# Reshaping a minibinder for a Sel1 repeat protein

The surface this binder covered was mostly helical, with hydrophobic and aromatic side chains set among charged ones. It belonged to a Sel1 repeat family protein from Leminorella. The binder, 89 residues long, met it with a helix and parts of several strands. All structures and outcomes here were computed, and none was tested in the lab.

Target sequence: MFNVRILSASFLFLFSMHVWPQPLSMDVQLSQMSSQELSALARAGNAEAQYYLGRSAHIAGDNAVAKMWLEAAAKKNNVSAMLLLSDSAYSLTSKDKHRWYEKIAELGDAQGMLFNAMQYEEDGDYRQAYVWYVLTNRVLSEKLTLCKWDAPECYDPTHQGMMEKLSMRLNTEERKAAQVEADVLYRGIFNK

Starting binder: RRRRFRVLRIRPEYESDDRQTYYVRLEDDDGHVYRVRVTVSYDSDDDEYFAELEADDDDDGDEVDELFDFVWDLFWFLLMIFRHWRRRR

Each variant was made from the current lead and compared with it, beginning with the starting binder.

## R83K

R83K, in the binder's helix, left predicted affinity about the same. The arginine had only grazed target F2, and lysine found no lasting partner. As the binder shifted, its R87 gained a salt bridge to target E122 and its R6 left target W149. The change was not kept.

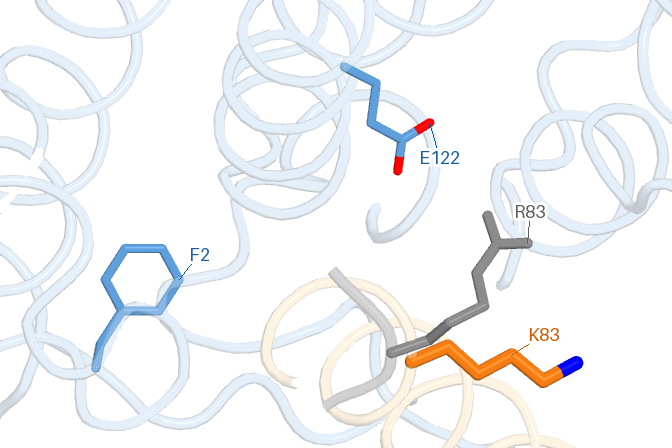
R83K near target F2 and E122, with the old side chain gray, the new one orange and target residues blue. In every panel, a dashed line is a polar contact in that particular model; only those that persist from model to model count as bonds in the text.

## D47L/L79R

D47L/L79R was predicted to impair binding severely. Binder D47, on the fourth strand, had no stable contact, while helix residue L79 had rested against target F2. A charge at that hydrophobic contact may have been costly, but the variant could not be placed reliably, and neither change was tried alone.

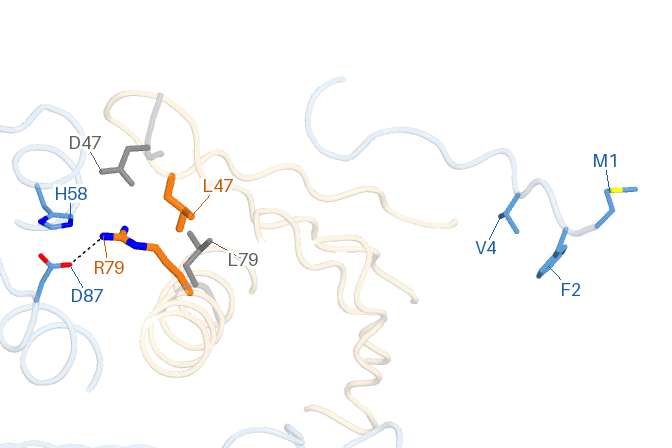
L79R and D47L, with target M1, F2, V4, H58 and D87.

## L53V/W72E

With L53V/W72E, predicted affinity was far lower. Strand residue L53 had merely brushed target L7, but helix residue W72 had lain against target R55, H58, I59 and L84. No dependable complex emerged. The likelier cause was the lost tryptophan, whose broad ring a small, charged glutamate cannot replace.

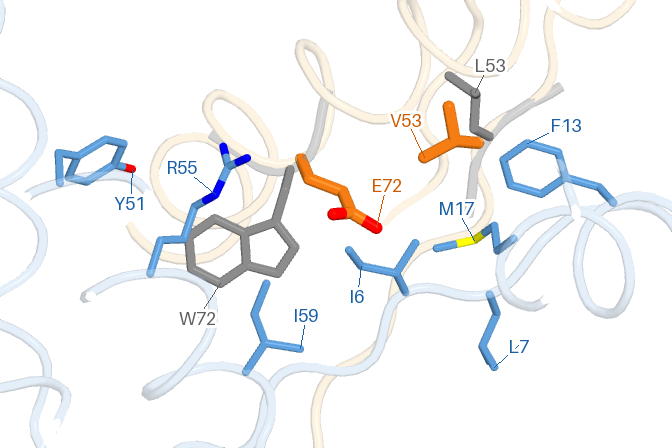
W72E and L53V overlaid on the earlier pose, with target residues including L7, R55 and I59.

## R1K/V7E

R1K/V7E was expected to make little difference. Binder position 1, in a loop, stayed free of the target, and first-strand position 7 gave up only a marginal contact with target D150.

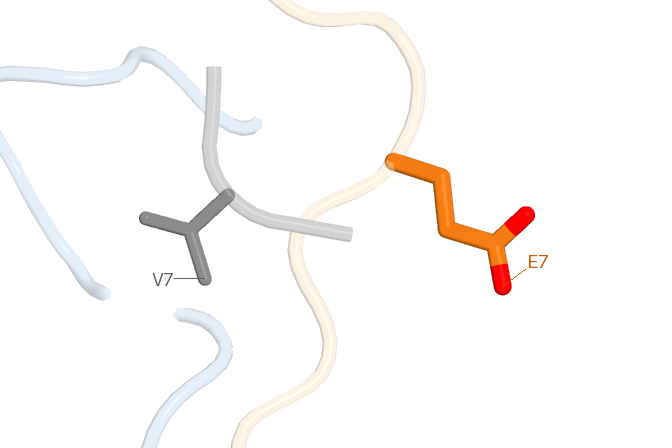
V7E, with the old binder overlaid on the new pose and no target residue close enough to draw.

## Q20H/H84V

Q20H/H84V was expected to hurt badly. Second-strand Q20 had only skimmed target H159. Helix residue H84, however, had nestled among target M118, E121, E122 and M162, hydrogen bonding to both glutamates and to target Y133. Valine, whose side chain cannot form such bonds, kept only M118. That probably drove the decline, although binder W72 also lost target H58.

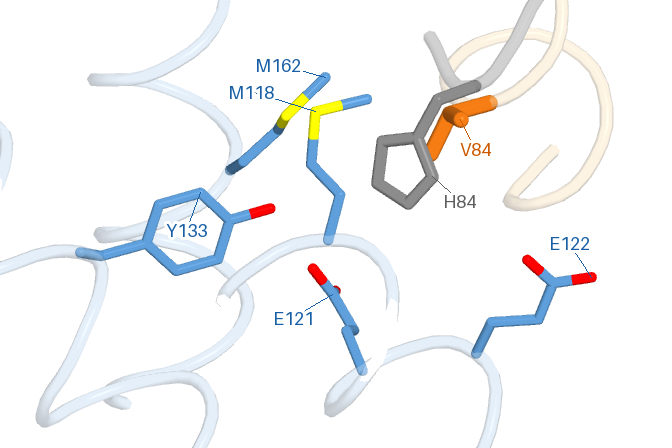
H84V among target M118, E121, E122, Y133 and M162.

## D65F

Predicted affinity hardly moved with D65F. Neither aspartate nor phenylalanine engaged the target steadily from this helix position, so the added hydrophobic surface apparently went unused.

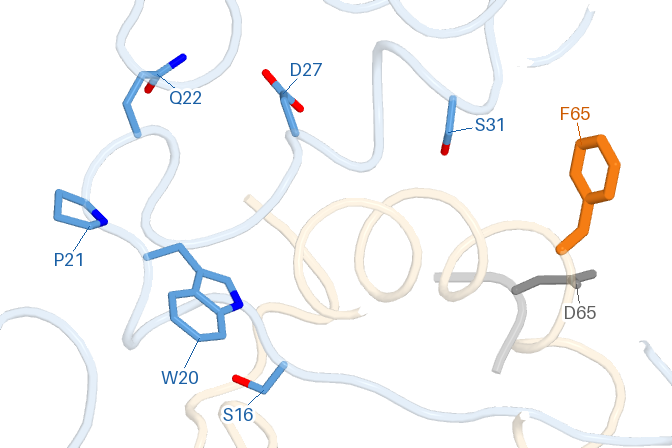
D65F, with target residues including S16, W20 and P21.

## V7P/F68M

V7P/F68M was predicted to leave binding much as it was. The strand proline grazed target F15 and V19, while the helix methionine settled against target V4 and I6, where phenylalanine had only brushed I6. Binder E52 also gained a salt bridge to target R5, yet the new contacts brought no net benefit.

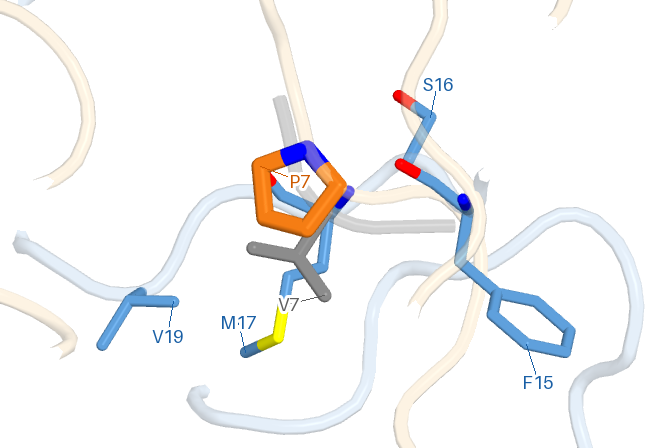
V7P near target F15, S16, M17 and V19, with the old binder overlaid on the new pose.

## E48L/A51K

E48L/A51K, both on the fourth strand, lowered predicted affinity. Binder E48 had formed a salt bridge with target R5, and A51 had paired with it backbone to backbone. Both links vanished, as did packing by binder F50. Removing an acid and adding a base beside an arginine plausibly loosened this strand.

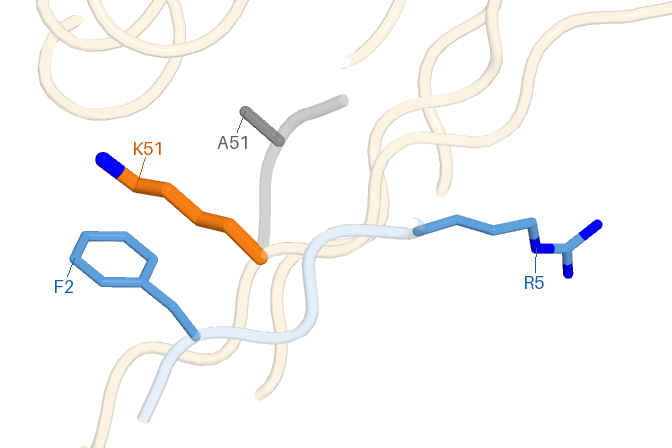
A51K beside target F2 and R5.

## R9W

R9W was expected neither to help nor to hurt. This first-strand arginine had scarcely reached target C154, and tryptophan, for all its size, found nothing to hold.

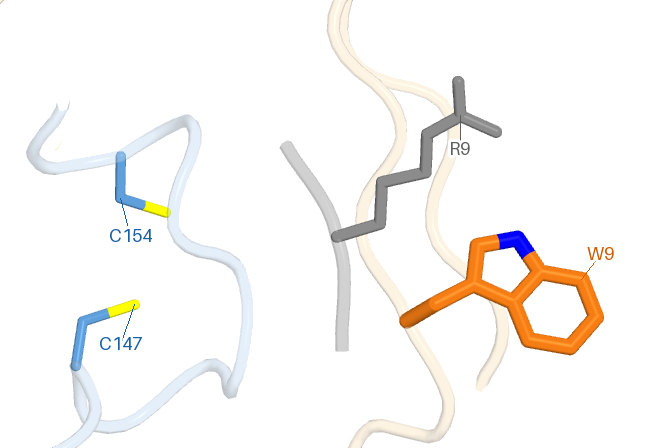
R9W, with target C147 and C154.

## E63Q

E63Q left predicted affinity essentially level. The helix glutamate had leaned on target L24 and the neutral glutamine did not, suggesting that this contact was dispensable.

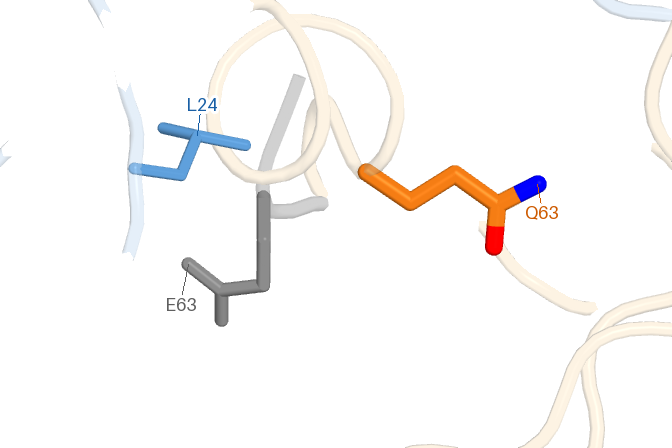
E63Q, with target L24.

## D65Q/D73P

The helix changes D65Q/D73P were predicted to impair binding greatly. Binder D65 had no steady partner, whereas D73 had hydrogen bonded to target Y51 and formed a salt bridge with target R55. Proline offers neither interaction and tends to break helices, which could explain why no reliable binding arrangement appeared.

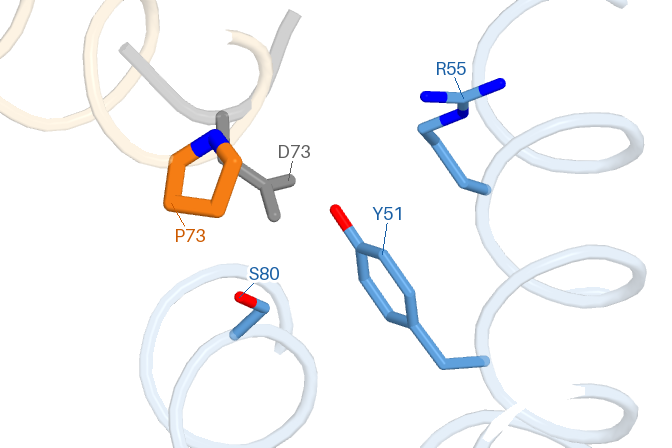
D73P, with target Y51, R55 and S80.

## R1N/L8Q

R1N/L8Q had little effect on predicted binding. Binder position 1 again stayed out of contact, and first-strand position 8 traded a faint touch on target C154 for one on target L144.

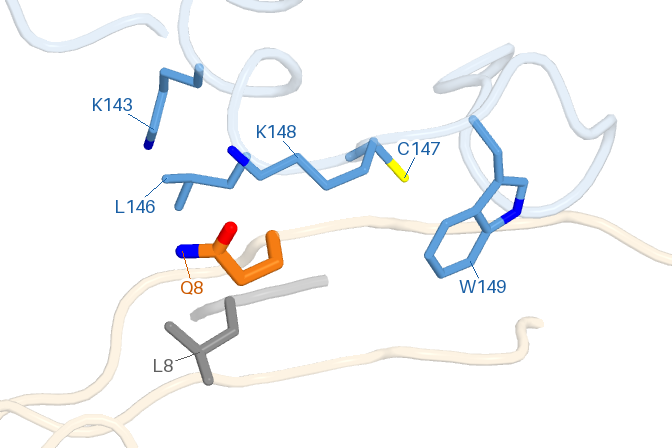
L8Q, with target residues including K143, L146 and W149.

## D65M/D73V

Predicted affinity was much lower for D65M/D73V, and the binder could not be placed with confidence. Valine cannot reproduce the aspartate's bonds to target Y51 and R55. Since D65F had been tolerated, both D73 variants pointed toward the missing carboxylate, beyond any special effect of proline.

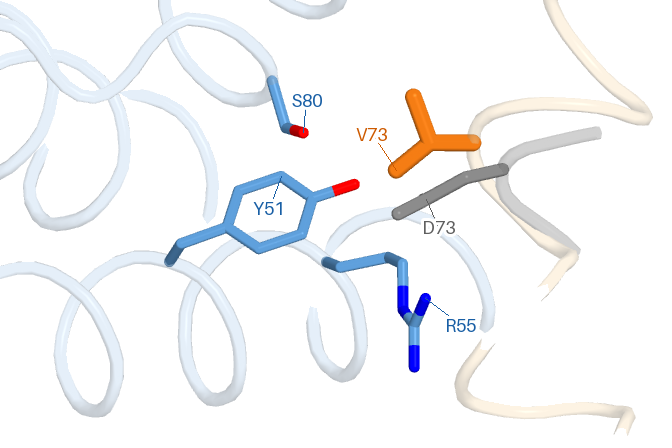
D73V overlaid on the earlier pose, with target Y51, R55 and S80.

## F50N/D65E

F50N/D65E was expected to be roughly neutral. On the fourth strand, phenylalanine's packing against target R5 dwindled to light contact with target N3 and R5, while the longer acid at binder position 65 just reached target L12. The starting binder remained the current lead.

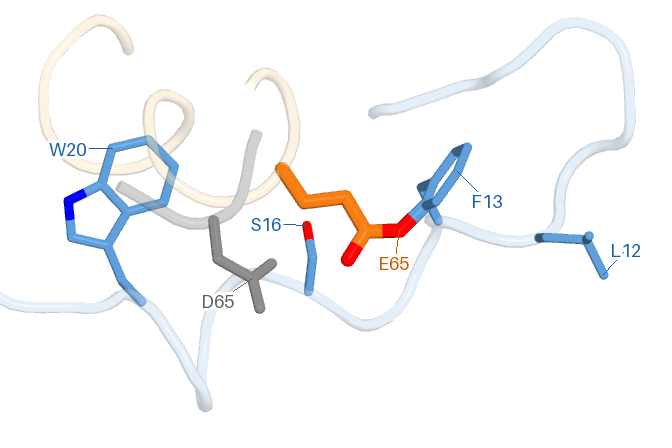
D65E near target L12, F13, S16 and W20, with the old binder overlaid on the new pose.

## E63I/R88H

E63I/R88H was predicted to improve binding and became the current lead. Isoleucine gave up target L24, as glutamine had. At the helix's far end, binder H88 lay against target E121 and E122, where arginine had met only E121. The compact ring may have suited this acidic patch, though neither change was isolated. Binder R87 also bridged to target E122, but had done so in neutral and poorer variants too.

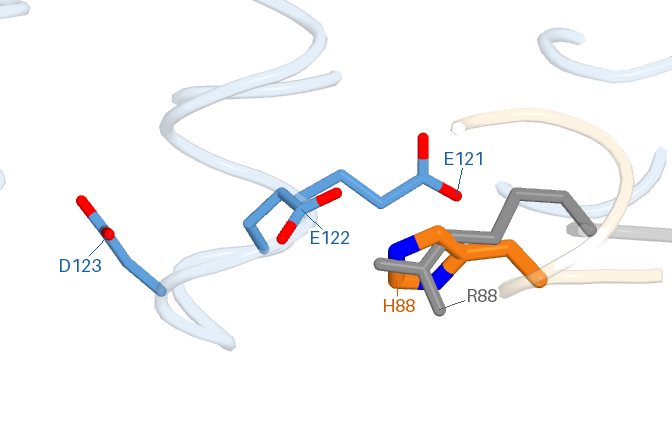
R88H beside target E121, E122 and D123.

## A55Y/R83K

Adding A55Y/R83K raised predicted affinity, and both changes were carried forward. The loop tyrosine lightly touched target L7, where alanine had no steady contact. Binder positions 83 and 49 came away from target F2, and binder I10 gained target E153. The earlier neutrality of R83K hints that tyrosine mattered, but that test used a different background.

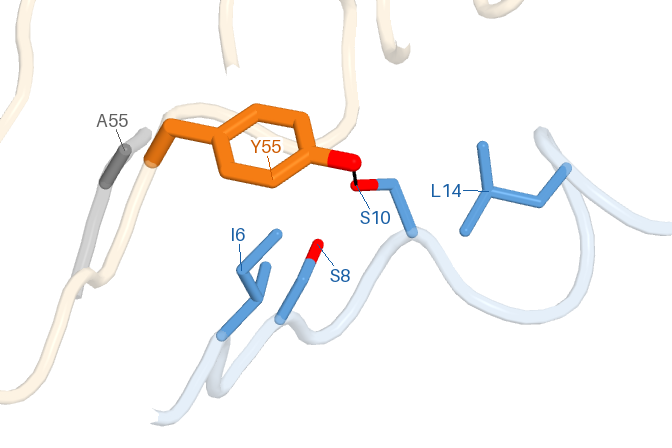
A55Y, with target I6, S8, S10 and L14.

## F75M

F75M was expected to help and was kept. This helix position had touched target I6 in the starting binder, but neither the current lead's phenylalanine nor the more flexible methionine held a stable contact. The pose shifted, and binder F70 lost target W149. These contacts do not explain the gain.

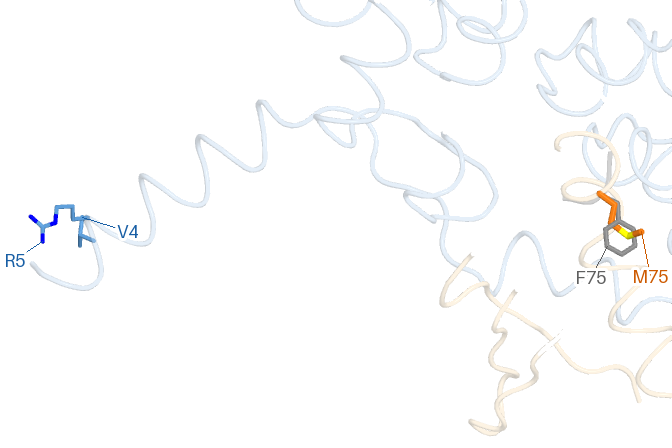
F75M, with target V4 and R5.

## A55Y/E63I/F75M/R83K/R88H together

The best design carried these five changes. Its predicted affinity was far higher than the starting binder's, and its interface was modelled with confidence.

Final binder: RRRRFRVLRIRPEYESDDRQTYYVRLEDDDGHVYRVRVTVSYDSDDDEYFAELEYDDDDDGDIVDELFDFVWDLMWFLLMIFKHWRRHR

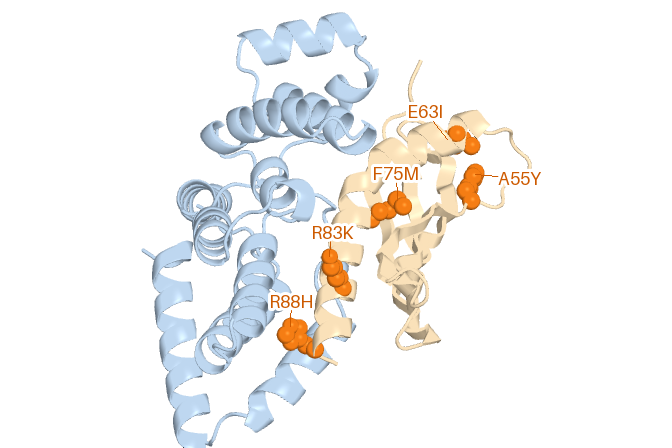
The final complex, with the target pale blue, the binder pale orange and the changed side chains as orange spheres.

## What this target wants

The predictions favored a helix combining large hydrophobic side chains with well-placed polar ones. The strongest evidence, though always from paired changes, supported a broad aromatic at binder position 72 against target R55, H58, I59 and L84, an acid at 73 for target Y51 and R55, and a hydrogen-bonding histidine at 84 for target E121, E122 and Y133.

Binder W76, F77, M80, I81 and W85 covered a hydrophobic stretch including target L83, L84, L114, F115, M118 and M162, and binder D69 paired with target R55, but these positions were never varied. The favored combination also had histidine at 88, tyrosine at 55 and methionine at 75, with only the methionine's benefit isolated.

The predictions argued against replacing binder W72, D73 or H84 and, more tentatively, against a charge at 79 or disturbing positions 48 and 51 together. They gave no reward for large aromatics at 9 or 65, where the rings found no steady partner.